Researcher: The target is acyl-coenzyme A thioesterase THEM4 from Eubacteriales: MSVELRDSMCFGCSPQNPIGLKLKFIHDGDICRSYFTGSREHEGWPGIMHGGLLTTLLDEVMAQWLYERDIMAMTVEINVKFSKPVPIGQQFAVEGKQESKKGRLIVLEGQVLLSDGTVATKATAKFIQVKNSI

The starting design is an 89-residue minibinder: GPIDELRDVALVLKFWLARPPSELSADDFQALVKAVEQLQEVLEEYRGKGAGELRTLAEAAIKYRGDHERLYAIVQEIYATLEKVFAAQ

Backbone model:
């Protein structure tokens, strides 16, 4: 990928996007992880993270898992199960890892972990590799 | 199972078929051929409705893979047949 980072307005990770989430990533073995603390701007119901933003966080961390491995891919399906509310103002982790790969179709799984170890949200996403690995 | 594998093949085909053949690169057409080869593998196990038609179309796609216009048209028929298979589920 030849696009420079300063030209990117990625909603999830770009520091240049003034309304972006500005995620940072930690590569921990086969897991990509990011930490996030929601503000009022991220609410769905009062005091609770919007489910759509949790989905964005999950998609972004899973996409980053691929990006760090030089896999250019696009999300074509994401399934998210919300089990517990994720409070505003409390830091949580979002994790992603590969579940399987067959040809150009790559399946990743992700989760939202609260500080007490609770798995609040789970996801499975299907990505299609648009270019062979570098 | 084999139905889930067919759905995965359909997802890959749909991704590339969203654009006209003039917008697809040679690598994109190779991705379509690879998806058809995966379909052939699933069809070794899947014997349900539409299996014969899918097998015939997959063989044609492989035969004509060097003719991108024809390959694209055959893949469109594969996708339409897969949709009929899924609708019967």
């Amino acid at each position: 990928m030849s696009v420079e980072l300063r030209d990117s307005m990625c909603f999830g990770c770009s520091p240049q996007n003034p309304i972006g989430l500005k995620l940072k990533f930690i590569h921990d073995g086969d897991i990509c992880r990011s930490y996030f603390t929601g503000s009022r701007e991220h609410e769905g119901w009062p005091g609770i993270m919007h489910g759509g933003l949790l989905t964005t966080l999950l998609d972004e961390v899973m996409a980053q898992w691929l990006y760090e491995r030089d896999i250019m891919a696009m999300t074509v399906e994401i399934n998210v199960k919300f089990s517990k509310p994720v409070p505003i103002g409390q830091q949580f982790a979002v994790e992603g890892k590969q579940e399987s790969k067959k040809g150009r179709l790559i399946v990743l799984e992700g989760q939202v972990l609260l500080s007490d170890g609770t798995v609040a949200t789970k996801a499975t996403a299907k990505f299609i590799q648009v270019k062979n690995s570098i | 199972g084999p139905i889930d594998e067919l759905r995965d093949v359909a997802l890959v085909l749909k991704f590339w078929l969203a654009r006209p053949p003039s917008e697809l690169s040679a690598d994109d057409f190779q991705a379509l051929v690879k998806a058809v080869e995966q379909l052939q593998e699933v069809l070794e196990e899947y014997r349900g409705k539409g299996a014969g038609e899918l097998r015939t179309l997959a063989e044609a796609a492989i035969k004509y893979r060097g003719d991108h216009e024809r390959l694209y048209a055959i893949v469109q028929e594969i996708y339409a047949t897969l949709e009929k298979v899924f609708a019967a589920q």

How does it sit?

Modeller: Its first helix lays L11, V12, F15 and W16 over a largely hydrophobic patch, including the target's M74, V76, I128 and V130. Binder residues E5, D8 and D27 form salt bridges with target K102, K126 and R104, respectively. Every structure and effect here is computed rather than measured, with outcomes resting on a prediction model's assessment of the interface.

Researcher: Binder F15 rests against target M74, V76, I128 and V130. How would affinity compare with F15→G?

Modeller: Predicted affinity is lower, and no reliable pose emerges. Glycine has no side chain, so it probably leaves that patch uncovered.

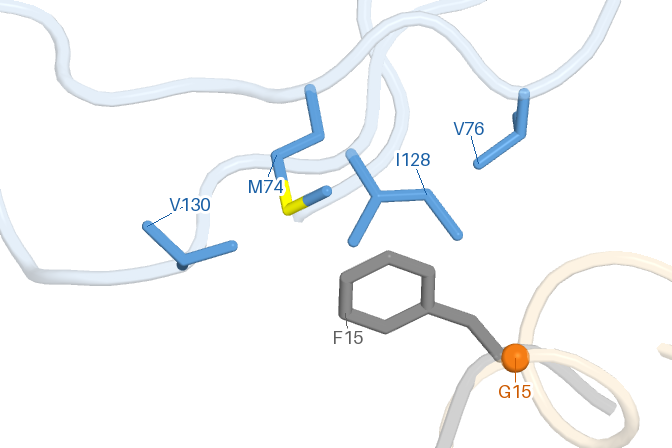
F15→G overlaid on the earlier pose, with the old side chain gray, the new residue orange, and target M74, V76, I128 and V130 blue. Here and below, any dashes link polar atoms that lie close in one sampled model; the description keeps to bonds found in a majority of the models.

Researcher: Binder D8 touches target L105 besides pairing with K126, while binder K34 has no steady partner. Would D8→E/K34→H leave binding unaffected?

Modeller: No, binding is predicted to drop. This candidate cannot be placed confidently, and neither mutation can be blamed alone.

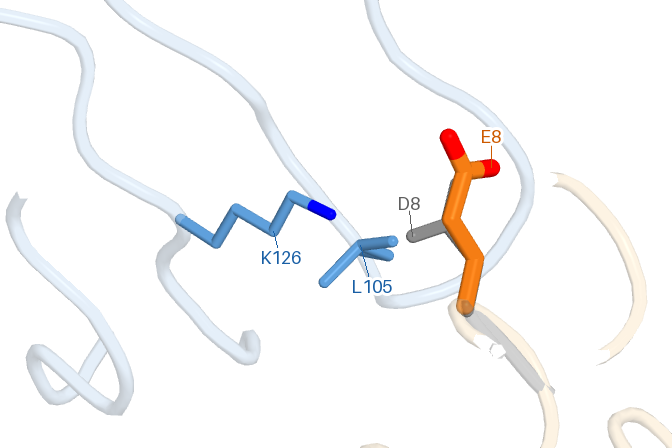
D8→E overlaid on the earlier pose, beside target L105 and K126.

Researcher: Take K34→E alone, at that unengaged position in the second helix. Stronger, weaker or unchanged?

Modeller: Far stronger in the prediction, and it becomes the working design. E34 forms a salt bridge with target R104, plausibly turning repulsion into attraction. Target K102 also gains contact with binder Q38 and loses its bridge to E5.

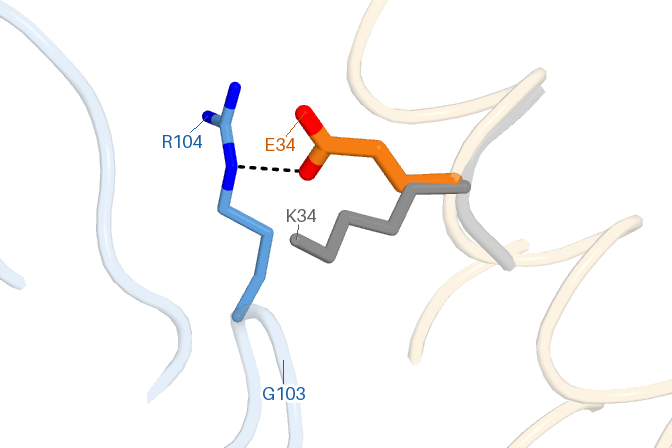
K34→E beside target G103 and R104.

Researcher: Imagine D8→A/A31→E, changing the partner of target K126 and an alanine lying against target R104. How does affinity compare?

Modeller: It is predicted to be far lower, with no dependable pose. Losing the salt bridge or crowding R104 could each contribute.

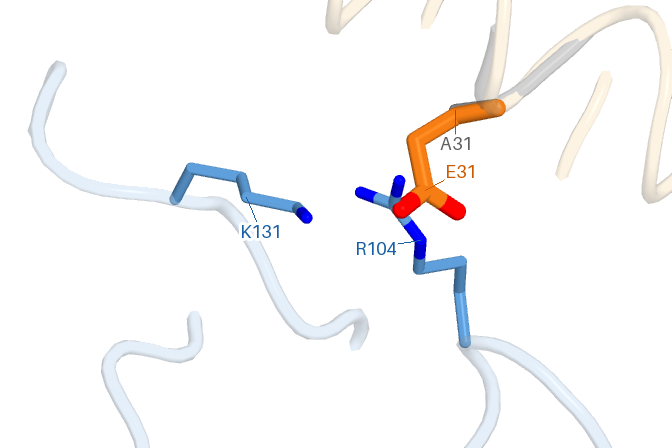
A31→E overlaid on the earlier pose, near target R104 and K131.

Researcher: Would F15→I, replacing the ring on the hydrophobic patch, leave binding unaffected?

Modeller: No, modelled binding falls sharply. I15 keeps only target I128, and binder L11 loses target V76 and K126, although E5 regains its bridge. Isoleucine apparently lacks the ring's reach.

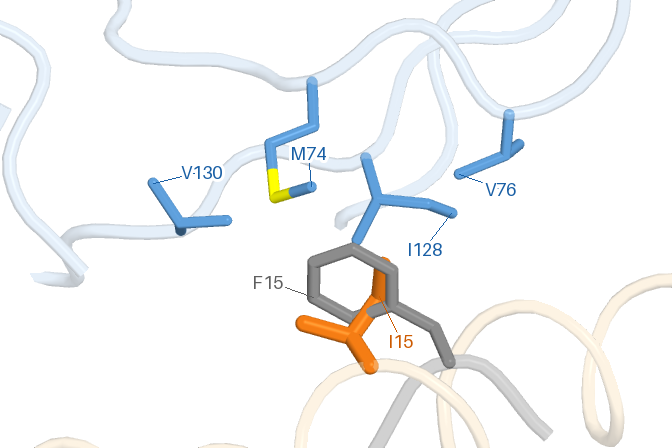
F15→I with target M74, V76, I128 and V130.

Researcher: How would you classify D8→L, at the aspartate touching target L105 and K126?

Modeller: As a far weaker predicted binder. Leucine still meets L105 but cannot pair with K126, and the return of E5's bridge does not compensate. The charge here seems to matter.

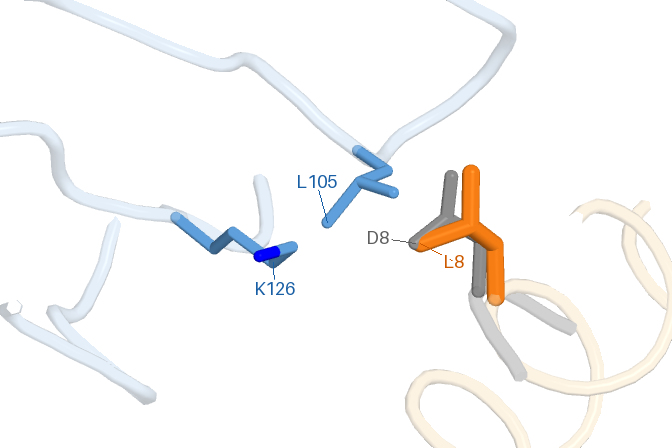
D8→L with target L105 and K126.

Researcher: Binder S22 sits in a loop without steady target contact, and Q38 touches target K102. How does S22→E/Q38→W compare?

Modeller: Predicted affinity is higher, and both mutations enter the working design. W38 lies against target K102 and L105, while E22 finds no lasting partner. The broad ring is the likelier contributor, though this pair cannot establish that.

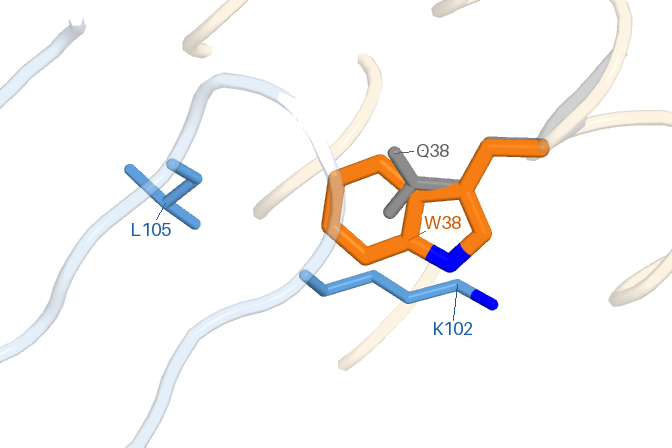
Q38→W with target K102 and L105.

Researcher: Binder D27 now pairs with target R104 and touches K131. Is binding indifferent to D27→P?

Modeller: No, it is expected to weaken. Proline only grazes R104. It removes the charge and may also disturb the second helix.

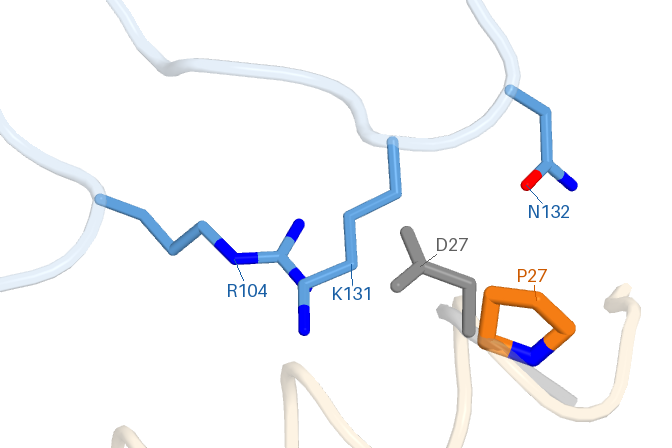
D27→P with target R104, K131 and N132.

Researcher: V12→L/D27→Q changes that same aspartate and a valine contacting target L105 and I128. Stronger, weaker or unchanged?

Modeller: Weaker, by prediction. L12 keeps those contacts and adds target R104, but Q27 merely brushes R104 and the target's V130, K131 and N132. The lost salt bridge may outweigh any added packing, though the two effects are not separated.

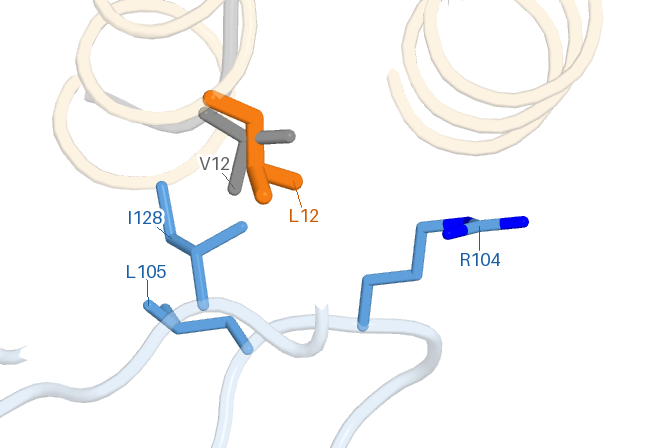
V12→L with target R104, L105 and I128.

Researcher: Picture a candidate differing only by A31→Q, where alanine meets target R104. What happens to affinity?

Modeller: Computed affinity is far lower. Glutamine keeps the contact and adds a hydrogen bond to R104, so the contacts do not explain the loss. Perhaps the space suits only a small residue.

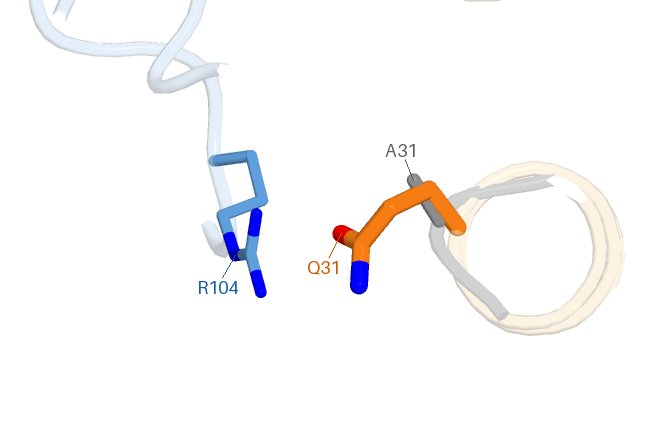
A31→Q beside target R104.

Researcher: In the working design, W16 leans on target R104 and I128. Would W16→T leave binding as it is?

Modeller: No, predicted binding declines. Threonine scarcely reaches R104, which loses its bridges to binder D27 and E34, pairs with D28 instead, and lies near the binder's positive R19. The tryptophan may hold that target arginine in position.

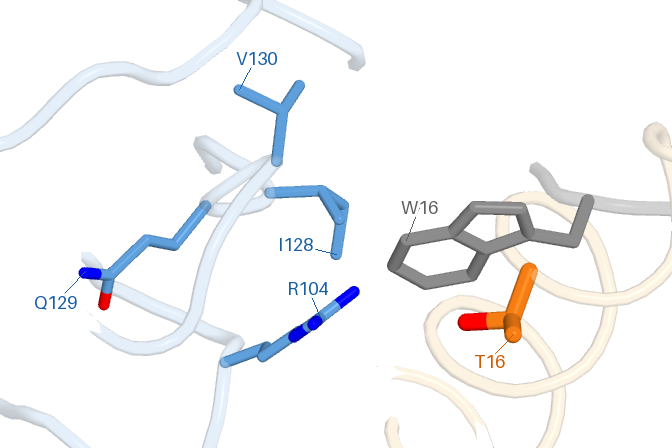
W16→T with target R104, I128, Q129 and V130.

Researcher: Binder A31 touches target R104, and binder E41 now pairs with target K102. Where does A31→V/E41→Y belong?

Modeller: Among the far weaker binders, as modelled. V31 still meets R104, but Y41 hardly reaches K102. Binder D27 loses target R104 and K131, and binder L11 loses target K126. Both crowding and lost charge are plausible causes.

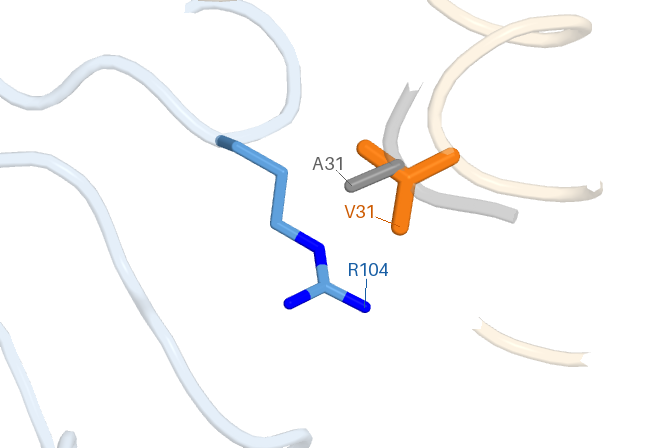
A31→V beside target R104.

Researcher: Suppose W38→Q restores glutamine where the ring covers target K102 and L105. How does affinity compare?

Modeller: It is lower in the prediction. Q38 retains only K102, and binder D27 loses target K131. Since E22 remains, this isolates a benefit from tryptophan, probably through its wider packing.

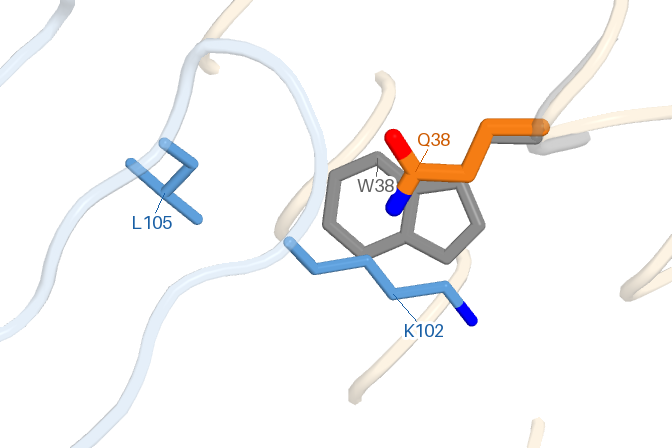
W38→Q with target K102 and L105.

Researcher: F15→L/E34→M replaces the ring on the hydrophobic patch and an acid paired with target R104. Is binding unaffected?

Modeller: No, it is predicted to fall steeply, and the pose is uncertain. Reduced coverage of the patch and loss of the acid could both matter.

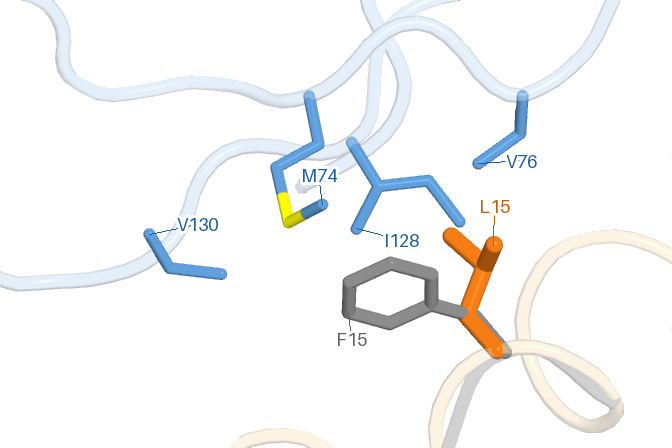
F15→L overlaid on the earlier pose, with target M74, V76, I128 and V130.

Researcher: Binder E34 and E41 pair with target R104 and K102, respectively. Is E34→D/E41→H stronger, weaker or unchanged?

Modeller: Weaker, as computed. Neither new residue holds a steady contact, and binder D27 loses target K131. Aspartate may be too short and histidine lacks the negative charge, but their shares are unknown.

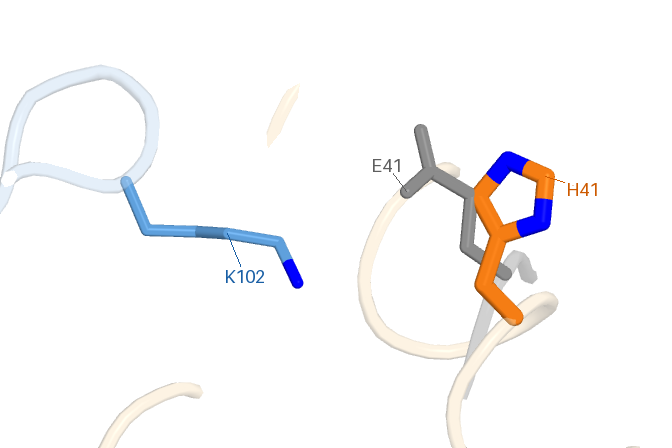
E41→H beside target K102.

Researcher: Imagine L13→A, at a first-helix position with no steady target contact. How would affinity compare?

Modeller: Predicted affinity is roughly unchanged. Alanine finds no partner either, suggesting this position lies outside the interface. The working design keeps L13.

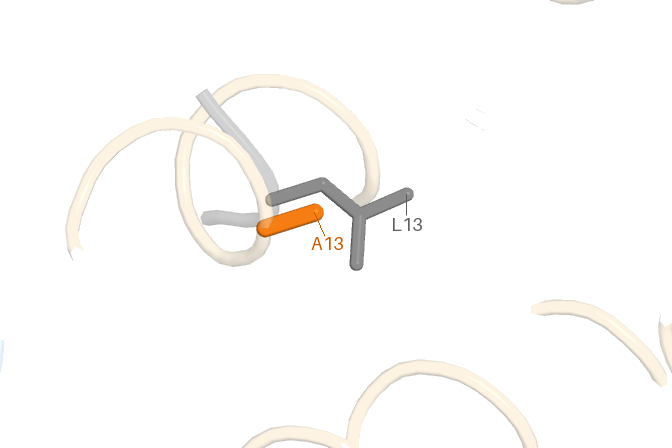
L13→A, with no target residue close enough to draw.

Researcher: Which candidate is best overall?

Modeller: The one carrying S22→E/K34→E/Q38→W, predicted to bind far better than the start, with a confidently modelled interface: GPIDELRDVALVLKFWLARPPEELSADDFQALVEAVEWLQEVLEEYRGKGAGELRTLAEAAIKYRGDHERLYAIVQEIYATLEKVFAAQ

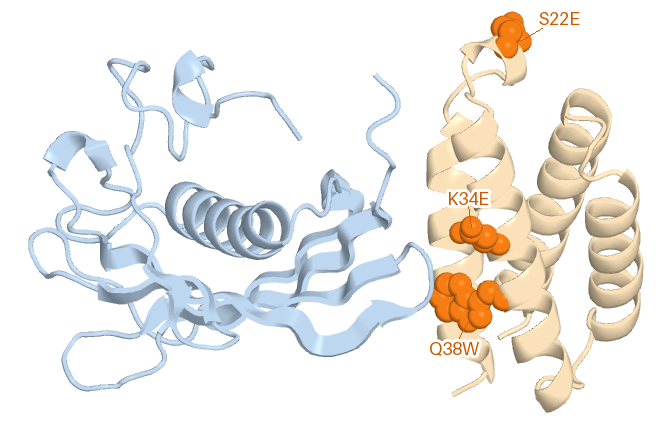
The final complex, with the target pale blue, the binder pale orange, and the changed side chains E22, E34 and W38 as orange spheres.

Researcher: What does this target want from a binder?

Modeller: The predictions favor hydrophobic packing on its strands, surrounded by acids that meet its positive side chains. Binder F15 supplies an aromatic ring across target M74, V76, I128 and V130, flanked by the binder's nonpolar L11 and V12. Large rings also suit binder position 16, against target R104 and I128, and position 38, against target K102 and L105.

Among the binder's acids, they favor D8 for target K126, and D27 and E34 for target R104. E41 pairs with target K102, though its contribution is never isolated. Position 31 does best as a small alanine beside R104.

The changes to avoid are shrinking those aromatic residues, neutralizing those acids and enlarging A31. An extra contact or hydrogen bond does not by itself mean better predicted binding.